The target is a DUF4926 domain-containing protein from Rhodospirillales, possibly just one domain of it.

Target sequence: MQVVYVYQGGRDQALEGEVLELFPGARTLAATPGMQGMTEVTLEFPGGPVPDAVDRLRAMPRIVDAAPGSLGEGA

Starting minibinder sequence: MERYIRALEEMLRTGRLVPLEIWRIANRLDMFIEGGGRLSGEERREFRRAIIHILERVSPRSVAYEALKEMIEILA

Modelled complex:
Amino acid sequence: MQVVYVYQGGRDQALEGEVLELFPGARTLAATPGMQGMTEVTLEFPGGPVPDAVDRLRAMPRIVDAAPGSLGEGA
Amino acid sequence: MERYIRALEEMLRTGRLVPLEIWRIANRLDMFIEGGGRLSGEERREFRRAIIHILERVSPRSVAYEALKEMIEILA
Repeated sequence: MQVVYVYQGGRDQALEGEVLELFPGARTLAATPGMQGMTEVTLEFPGGPVPDAVDRLRAMPRIVDAAPGSLGEGA
Repeated sequence: MERYIRALEEMLRTGRLVPLEIWRIANRLDMFIEGGGRLSGEERREFRRAIIHILERVSPRSVAYEALKEMIEILA
């Protein structure tokens, strides 16, 4: 299962670490700078679905938005 | 870029707009142009049309709104 979230500002590995501590077993697949000075992060949950992950991410003060990773990106 | 055009059009067709996915598409288009990519005139018009329609439907507070406003200027 993949989830994407964005936060304001350039890459902040401390914030990304806080997210990983909230979700044991999750790992960061990518962190990419984006428009409006935000950073896009893709999380993977190899243990399967975490049903409230998106809602919990959206509740964090620094996190602007989160969604299931559904954007199909092929080579 | 075609698949991103189609994704925006599908969201408009179904009414299931996902602001973060819209933001991600805008970001990919921005990266494409910044990297020297070129859109055909038709592709440019299709993106502008979709973006304008989406801007009519998303909240100004959504993550997508300002990114789409910027993209409109880039595609002008």

All structures here are computed, and every statement about binding rests on prediction rather than experiment.

The first design makes the replacement V63I in a binder loop and is predicted to be neutral. V63 lies against the target's M38, V64 and D65, whereas isoleucine keeps M38 and exchanges the other two for V6. Elsewhere, the binder's W23 gains a hydrogen bond to the target's Q36, and its M71 loses touch with the target's M35. Either branched hydrophobic residue seems to suit this spot, and the starting sequence remains the template.

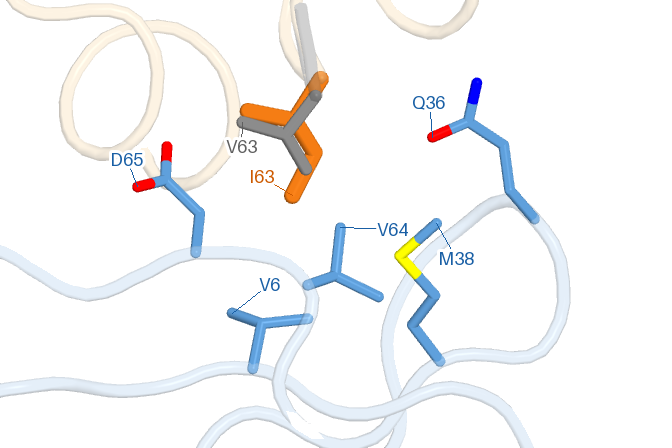
V63I near the target's V6, M38, V64 and D65, with the old side chain in gray, the new one in orange and target residues in blue. Throughout, dashed lines are the polar contacts of just the one model drawn; only those that persist from model to model count as bonds in the text.

Combining L20E in helix 2 with M71F in helix 4 is expected to reduce affinity sharply. In the template, L20 nestles among the target's strand residues V4, V6, D65, A66 and A67, while M71 rests on the target's M35. The variant cannot be placed reliably on the target. A carboxylate among valines and alanines, with an aspartate nearby, is a plausible cause, although the bulkier phenylalanine may contribute. Neither replacement is kept.

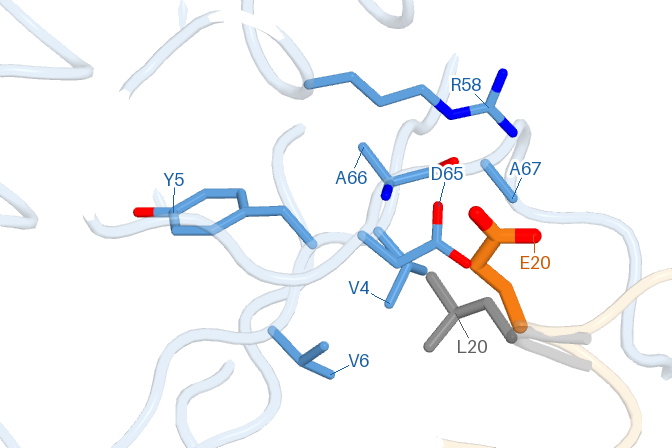
L20E, overlaid on the earlier design's pose, with the target's V4, V6, D65, A66 and A67.

With I51M in helix 3 and A76S at the C-terminus, the next design is expected to be a stronger binder. Neither position makes sustained contact with the target, before or after. The only new interaction is a hydrogen bond from the binder's W23 to the target's Q36, but that also appeared with the neutral V63I, so the contacts do not really explain the gain. Both replacements enter the template.

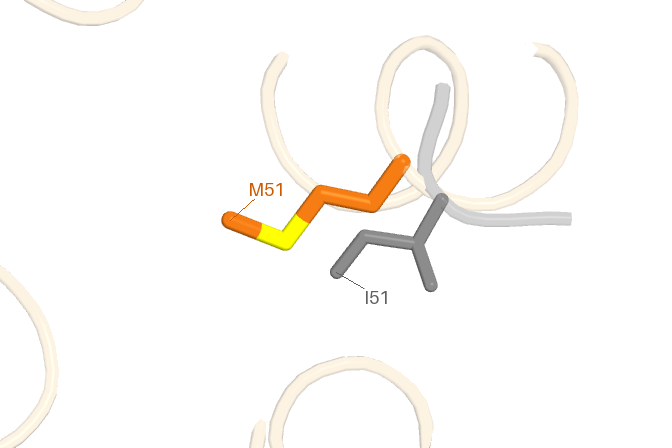
I51M, with no target residue near enough to be drawn.

E9L in helix 1 together with D30N in helix 2 is predicted to stabilize the complex. Position 9 stays clear of the target. At position 30, aspartate only grazes the target's M35, while asparagine settles against it, perhaps because a neutral amide is easier to hold beside a methionine. The binder's M11 also reaches the target's L71, and the hydrogen bond between W23 and the target's Q36 disappears. The credit cannot be divided between the replacements, and both are carried forward.

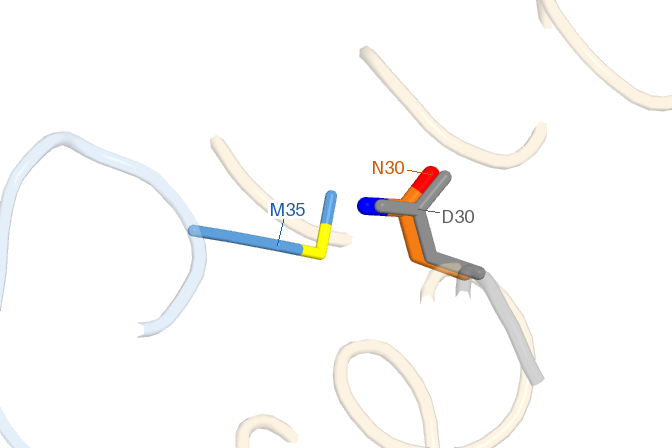
D30N beside the target's M35.

A design carrying R24W in helix 2 and M71I is predicted to weaken binding greatly. R24 does two jobs in the template, lying against the target's V4, E40 and L71 and forming a salt bridge with E40. Tryptophan retains L71 and can hydrogen bond to E40, but gives up the charge pairing and the contact with V4. Isoleucine at 71, meanwhile, hardly reaches the target's M35. The template stands.

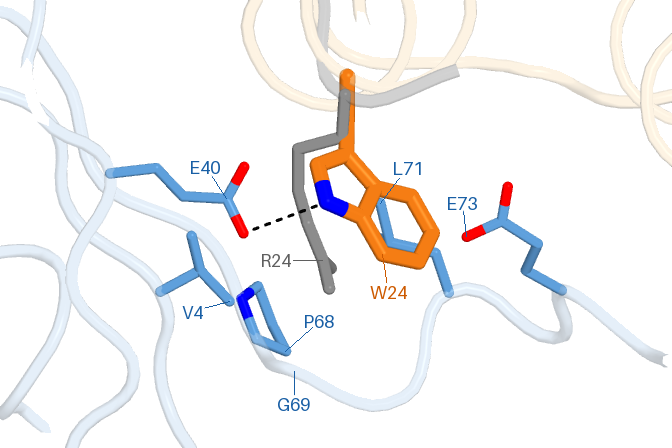
R24W among the target's V4, E40, P68 and L71.

On its own, M71I is predicted to be neutral. The shorter side chain no longer holds the target's M35, and the binder's M11, E21 and R24 all lose contact with the target's L71, so these interactions appear dispensable. This points to R24W as the main liability in the previous design, probably because an indole cannot replace a flexible, positively charged side chain beside the target's E40. The template keeps M71.

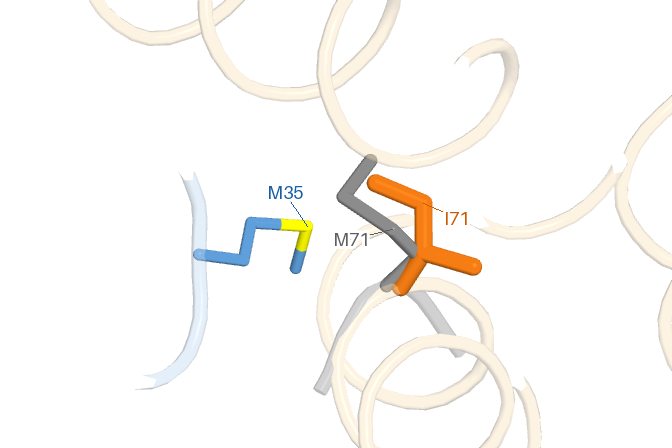
M71I and the target's M35.

N30H is expected to leave affinity essentially unchanged. Histidine leans on the target's M35 much as asparagine does, suggesting that this position has room for either largely uncharged polar side chain. N30 stays.

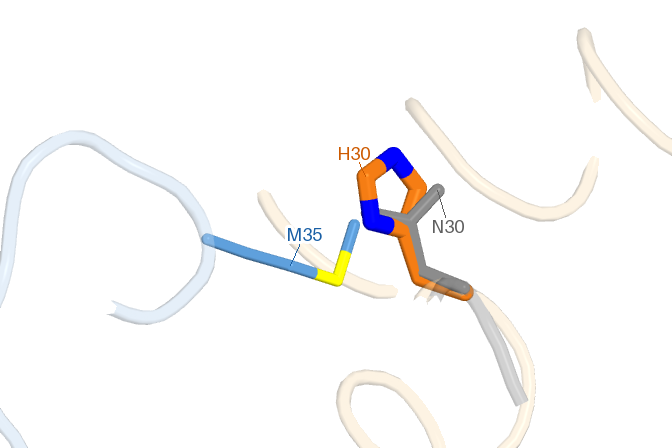
N30H next to the target's M35.

Pairing W23S in helix 2 with V63M is predicted to be strongly deleterious. The template's W23 spans the target's V6, G34, M35, M38 and E40, and V63 covers M38 from the neighboring loop. With both replaced, the model finds no dependable binding arrangement. Serine would leave most of the indole's hydrophobic footprint uncovered, which is the likelier explanation, but the methionine's share is unknown. Both are dropped.

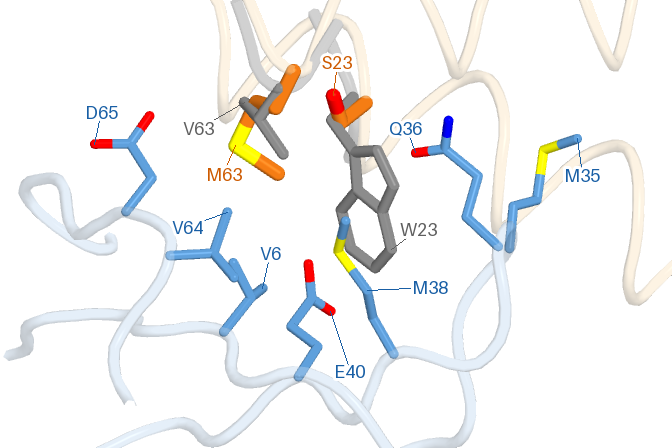
V63M and W23S with the target's V6, M35, M38, E40 and V64.

Two replacements in helix 4, A67M and E70H, are predicted to destabilize the complex severely. The binder's methionine at 67 still touches the target's M35, as alanine did, but histidine at 70 only brushes M35 and lacks the hydrogen bond that E70 makes to the target's Q36. The disturbance reaches helix 2, where W23 loses the target's M35 and M38, although it gains a hydrogen bond to Q36, and N27 no longer rests against M35. The larger residue at 67 may crowd the methionine that both helices grip, though either replacement could be responsible. The template is unchanged.

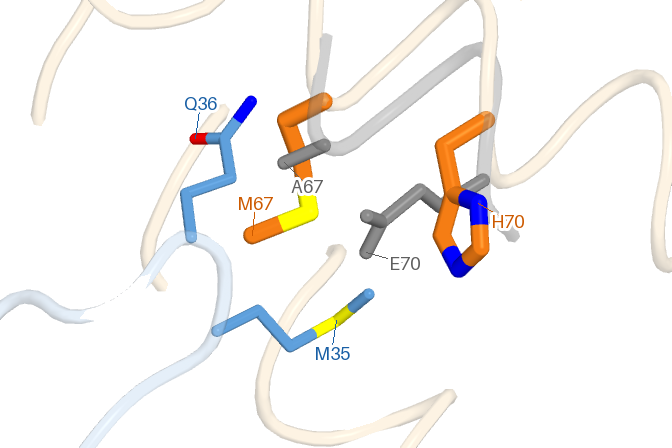
A67M and E70H around the target's M35 and Q36.

The design with R28Y in helix 2 and E66K in helix 4 is expected to be a weaker binder. R28 supplies another salt bridge to the target's E40, which tyrosine trades for contact with the target's L71. At position 66, glutamate lies along the target's Q36, while lysine scarcely meets it. Losing a charge partner for E40 would echo R24W, but the effect cannot be separated from that of E66K. Neither is adopted.

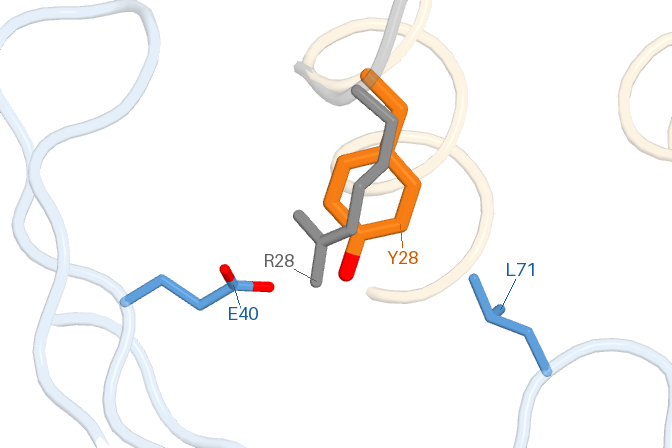
R28Y with the target's E40 and L71.

The single replacement N27D in helix 2 is predicted to strengthen binding. Like asparagine, aspartate sits against the target's G34 and M35 and hydrogen bonds to the M35 backbone. It also brings a negative charge close to the target's E40, which would ordinarily be unfavorable, so the contacts do not account for the result. A carboxylate may accept the backbone hydrogen bond more strongly, with the binder's nearby R24 and R28 tempering the repulsion, but that is conjecture. D27 joins the template.

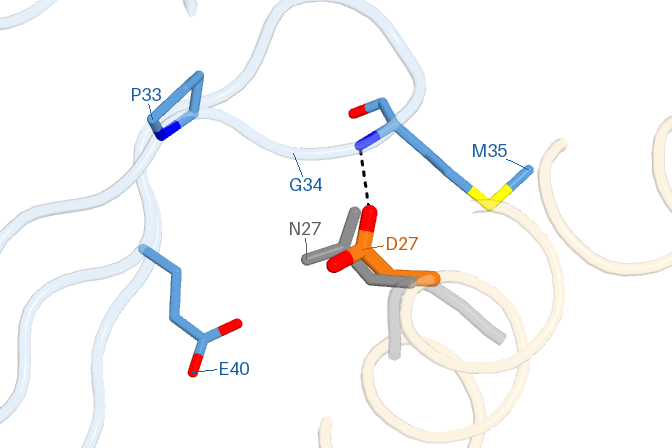
N27D beside the target's P33, G34, M35 and E40.

L8Y in helix 1 with W23E is expected to give a much weaker binder. L8 has no persistent target contact in the template, whereas W23 covers the patch around the target's V6, M35 and M38. No convincing complex emerges for the variant. Glutamate would remove the aromatic surface and put a charge against hydrophobic residues, close to the target's own E40. That fits the result with W23S, although tyrosine at 8 could also disturb the binder's fold. The template keeps L8 and W23.

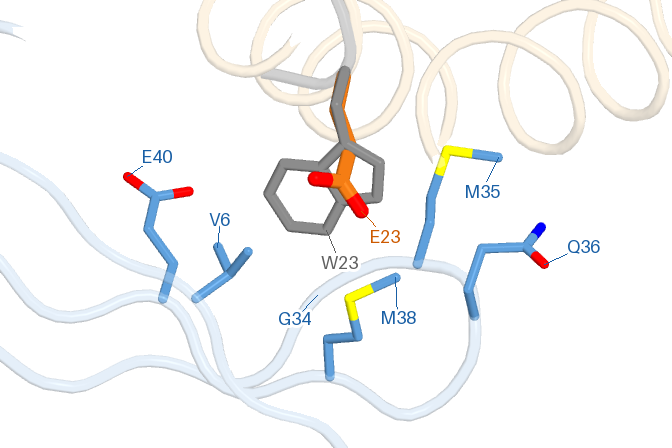
W23E, overlaid on the earlier design's pose, with the target's V6, G34, M35, M38 and E40.

By itself, L20K is predicted to be strongly deleterious. The leucine's contacts with the target's V4, V6, D65, A66 and A67 give way to a model with no settled binding position. Even with D65 nearby as a possible partner, lysine is not accommodated. Taken with the earlier design containing L20E, this suggests that the site is too hydrophobic for a charge of either sign. L20 is retained.

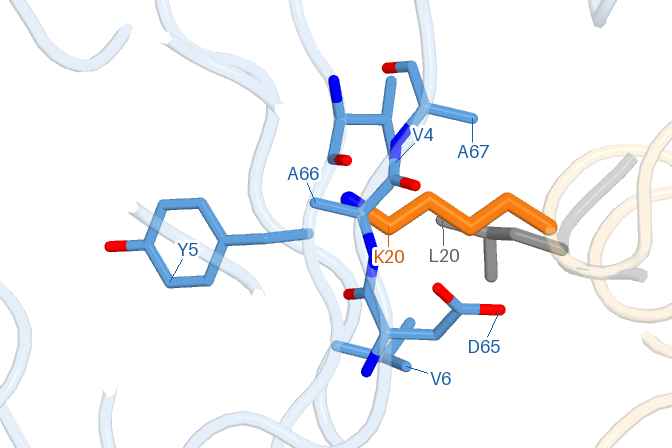
L20K, overlaid on the earlier design's pose, with the target's V4, V6, D65, A66 and A67.

Introducing R24P and E70N is expected to reduce affinity drastically. In the template, R24 touches the target's V4 and pairs with E40, while E70 touches the target's M35 and hydrogen bonds to Q36. The variant's placement is too uncertain to assign contacts. Proline removes the positive charge and probably distorts helix 2, which carries most of the interface, and the shorter asparagine may fall short of Q36. Neither replacement goes forward.

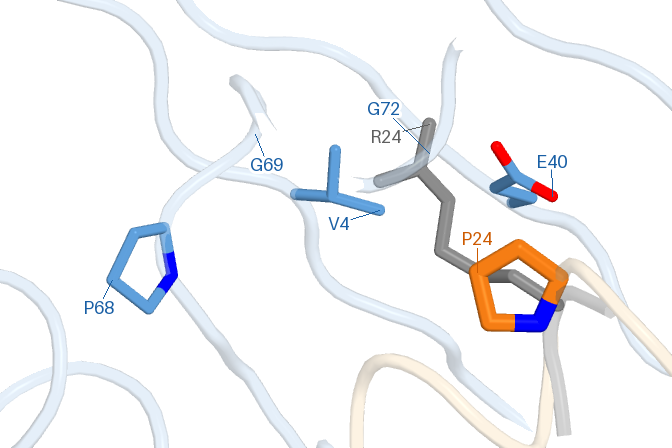
R24P, overlaid on the earlier design's pose, with the target's V4, E40, P68 and G69.

For E70Q alone, the prediction is neutral. Glutamine preserves both the contact with the target's M35 and the hydrogen bond to Q36. Reach and hydrogen bonding therefore seem to matter more here than charge. The template keeps E70.

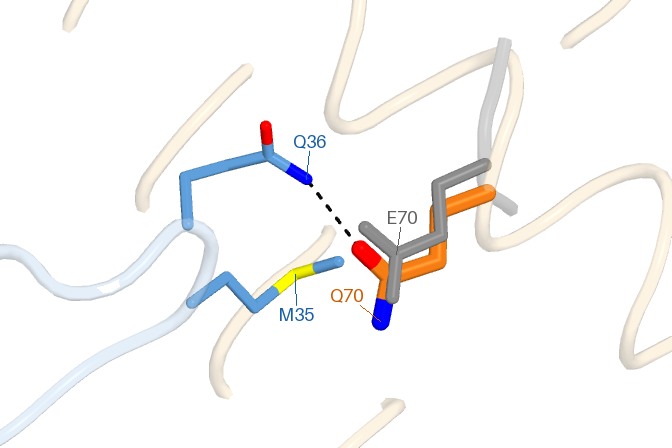
E70Q with the target's M35 and Q36.

L20M combined with E70P is predicted to destabilize the complex markedly. Methionine keeps the target contacts of L20 and adds Y5. Proline, however, makes only glancing contact with the target's M35 and loses the hydrogen bond to Q36. The binder's E66 picks up a backbone hydrogen bond with Q36, while R24 no longer lies snugly against the target's E40. A proline within helix 4 is the more obvious suspect, but this design does not establish that methionine at 20 is harmless. Both are discarded.

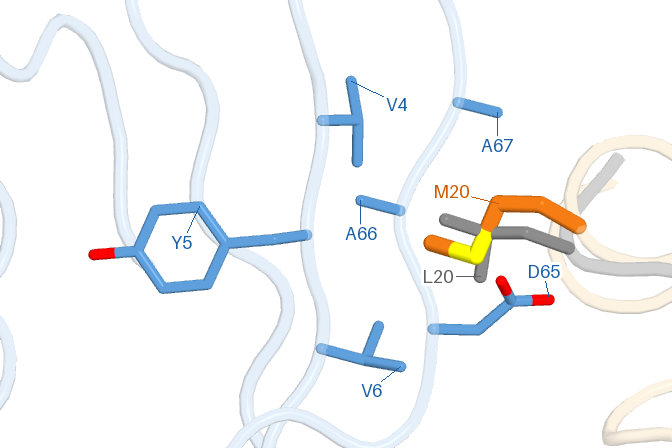
L20M among the target's V4, Y5, V6, D65, A66 and A67.

W23Y together with N30H is predicted to have little effect on binding. Tyrosine keeps the target's M35 and M38 and adds a hydrogen bond to the M35 backbone, while giving up V6, G34 and E40. Histidine again rests on M35, and the binder's E66 gains contact with the target's Q36. Set against the designs with serine or glutamate at 23, this suggests that an aromatic ring over the target's methionines is the important feature. The template stays as it is.

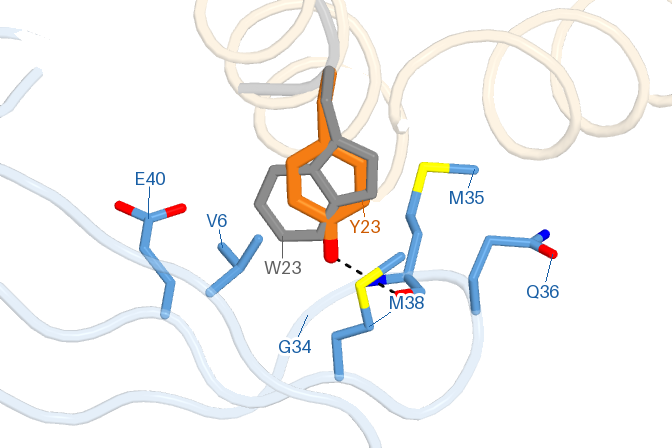
W23Y with the target's V6, G34, M35, M38 and E40.

Reverting position 27 with D27N while adding E42R in helix 3 is predicted to weaken binding. Asparagine keeps the contacts with the target's G34 and M35, including the backbone hydrogen bond, and removes the like charge near E40. Position 42 remains away from the target. The contacts again offer no explanation, but the direction agrees with the earlier predicted benefit of N27D alone, even if E42R may play a part. D27 and E42 are retained.

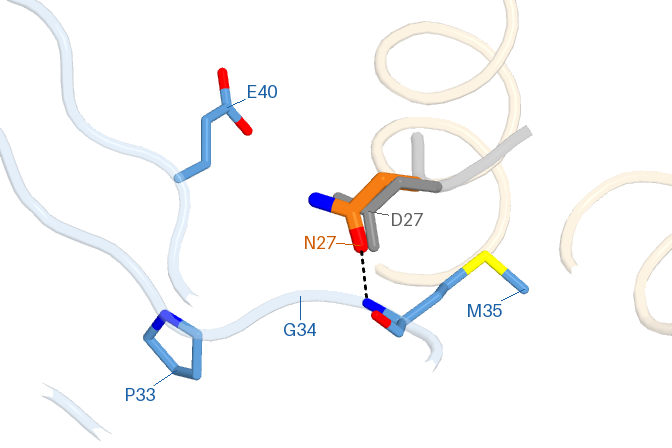
D27N beside the target's P33, G34, M35 and E40.

The best design overall is the template carrying E9L, N27D, D30N, I51M and A76S. It is expected to be a much stronger binder than the starting sequence, and its interface is modelled with confidence.

Final minibinder sequence: MERYIRALLEMLRTGRLVPLEIWRIADRLNMFIEGGGRLSGEERREFRRAMIHILERVSPRSVAYEALKEMIEILS

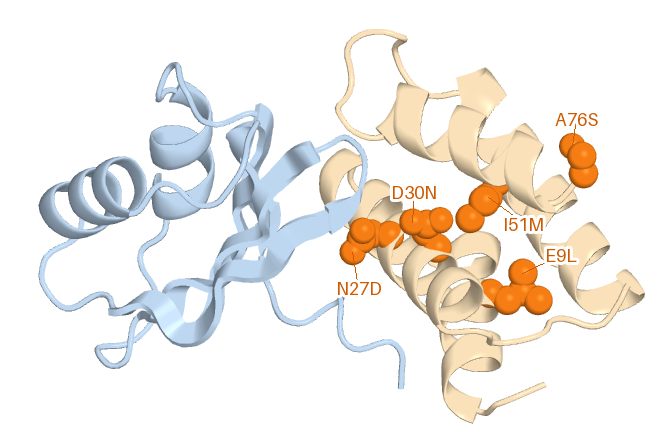
The whole final complex, with the target in pale blue, the binder in pale orange and side chains that differ from the start as orange spheres.

For this target, the predictions favor an interface built on the binder's helix 2. Position 20 is best served by leucine, set into the hydrophobic strand surface around the target's V4, V6, A66 and A67. Position 23 wants an aromatic ring, tryptophan or tyrosine, over the target's M35 and M38. Arginines at 24 and 28 complement the target's E40, with the clearer evidence for R24. Aspartate is preferred to asparagine at 27, where it hydrogen bonds to the target's M35 backbone, and asparagine or histidine at 30 can rest against that same methionine.

The rest of the binder completes the grip, with valine or isoleucine at 63 on the target's M38, alanine at 67 beside M35, and glutamate or glutamine at 70 reaching Q36. The binder's M71 contact and the contacts with the target's L71 appear less important. The predictions argue against a charge at 20, a small or acidic residue at 23, loss of the arginines facing E40, added bulk at 67, and proline in either contacting helix, although most of those warnings come from paired replacements.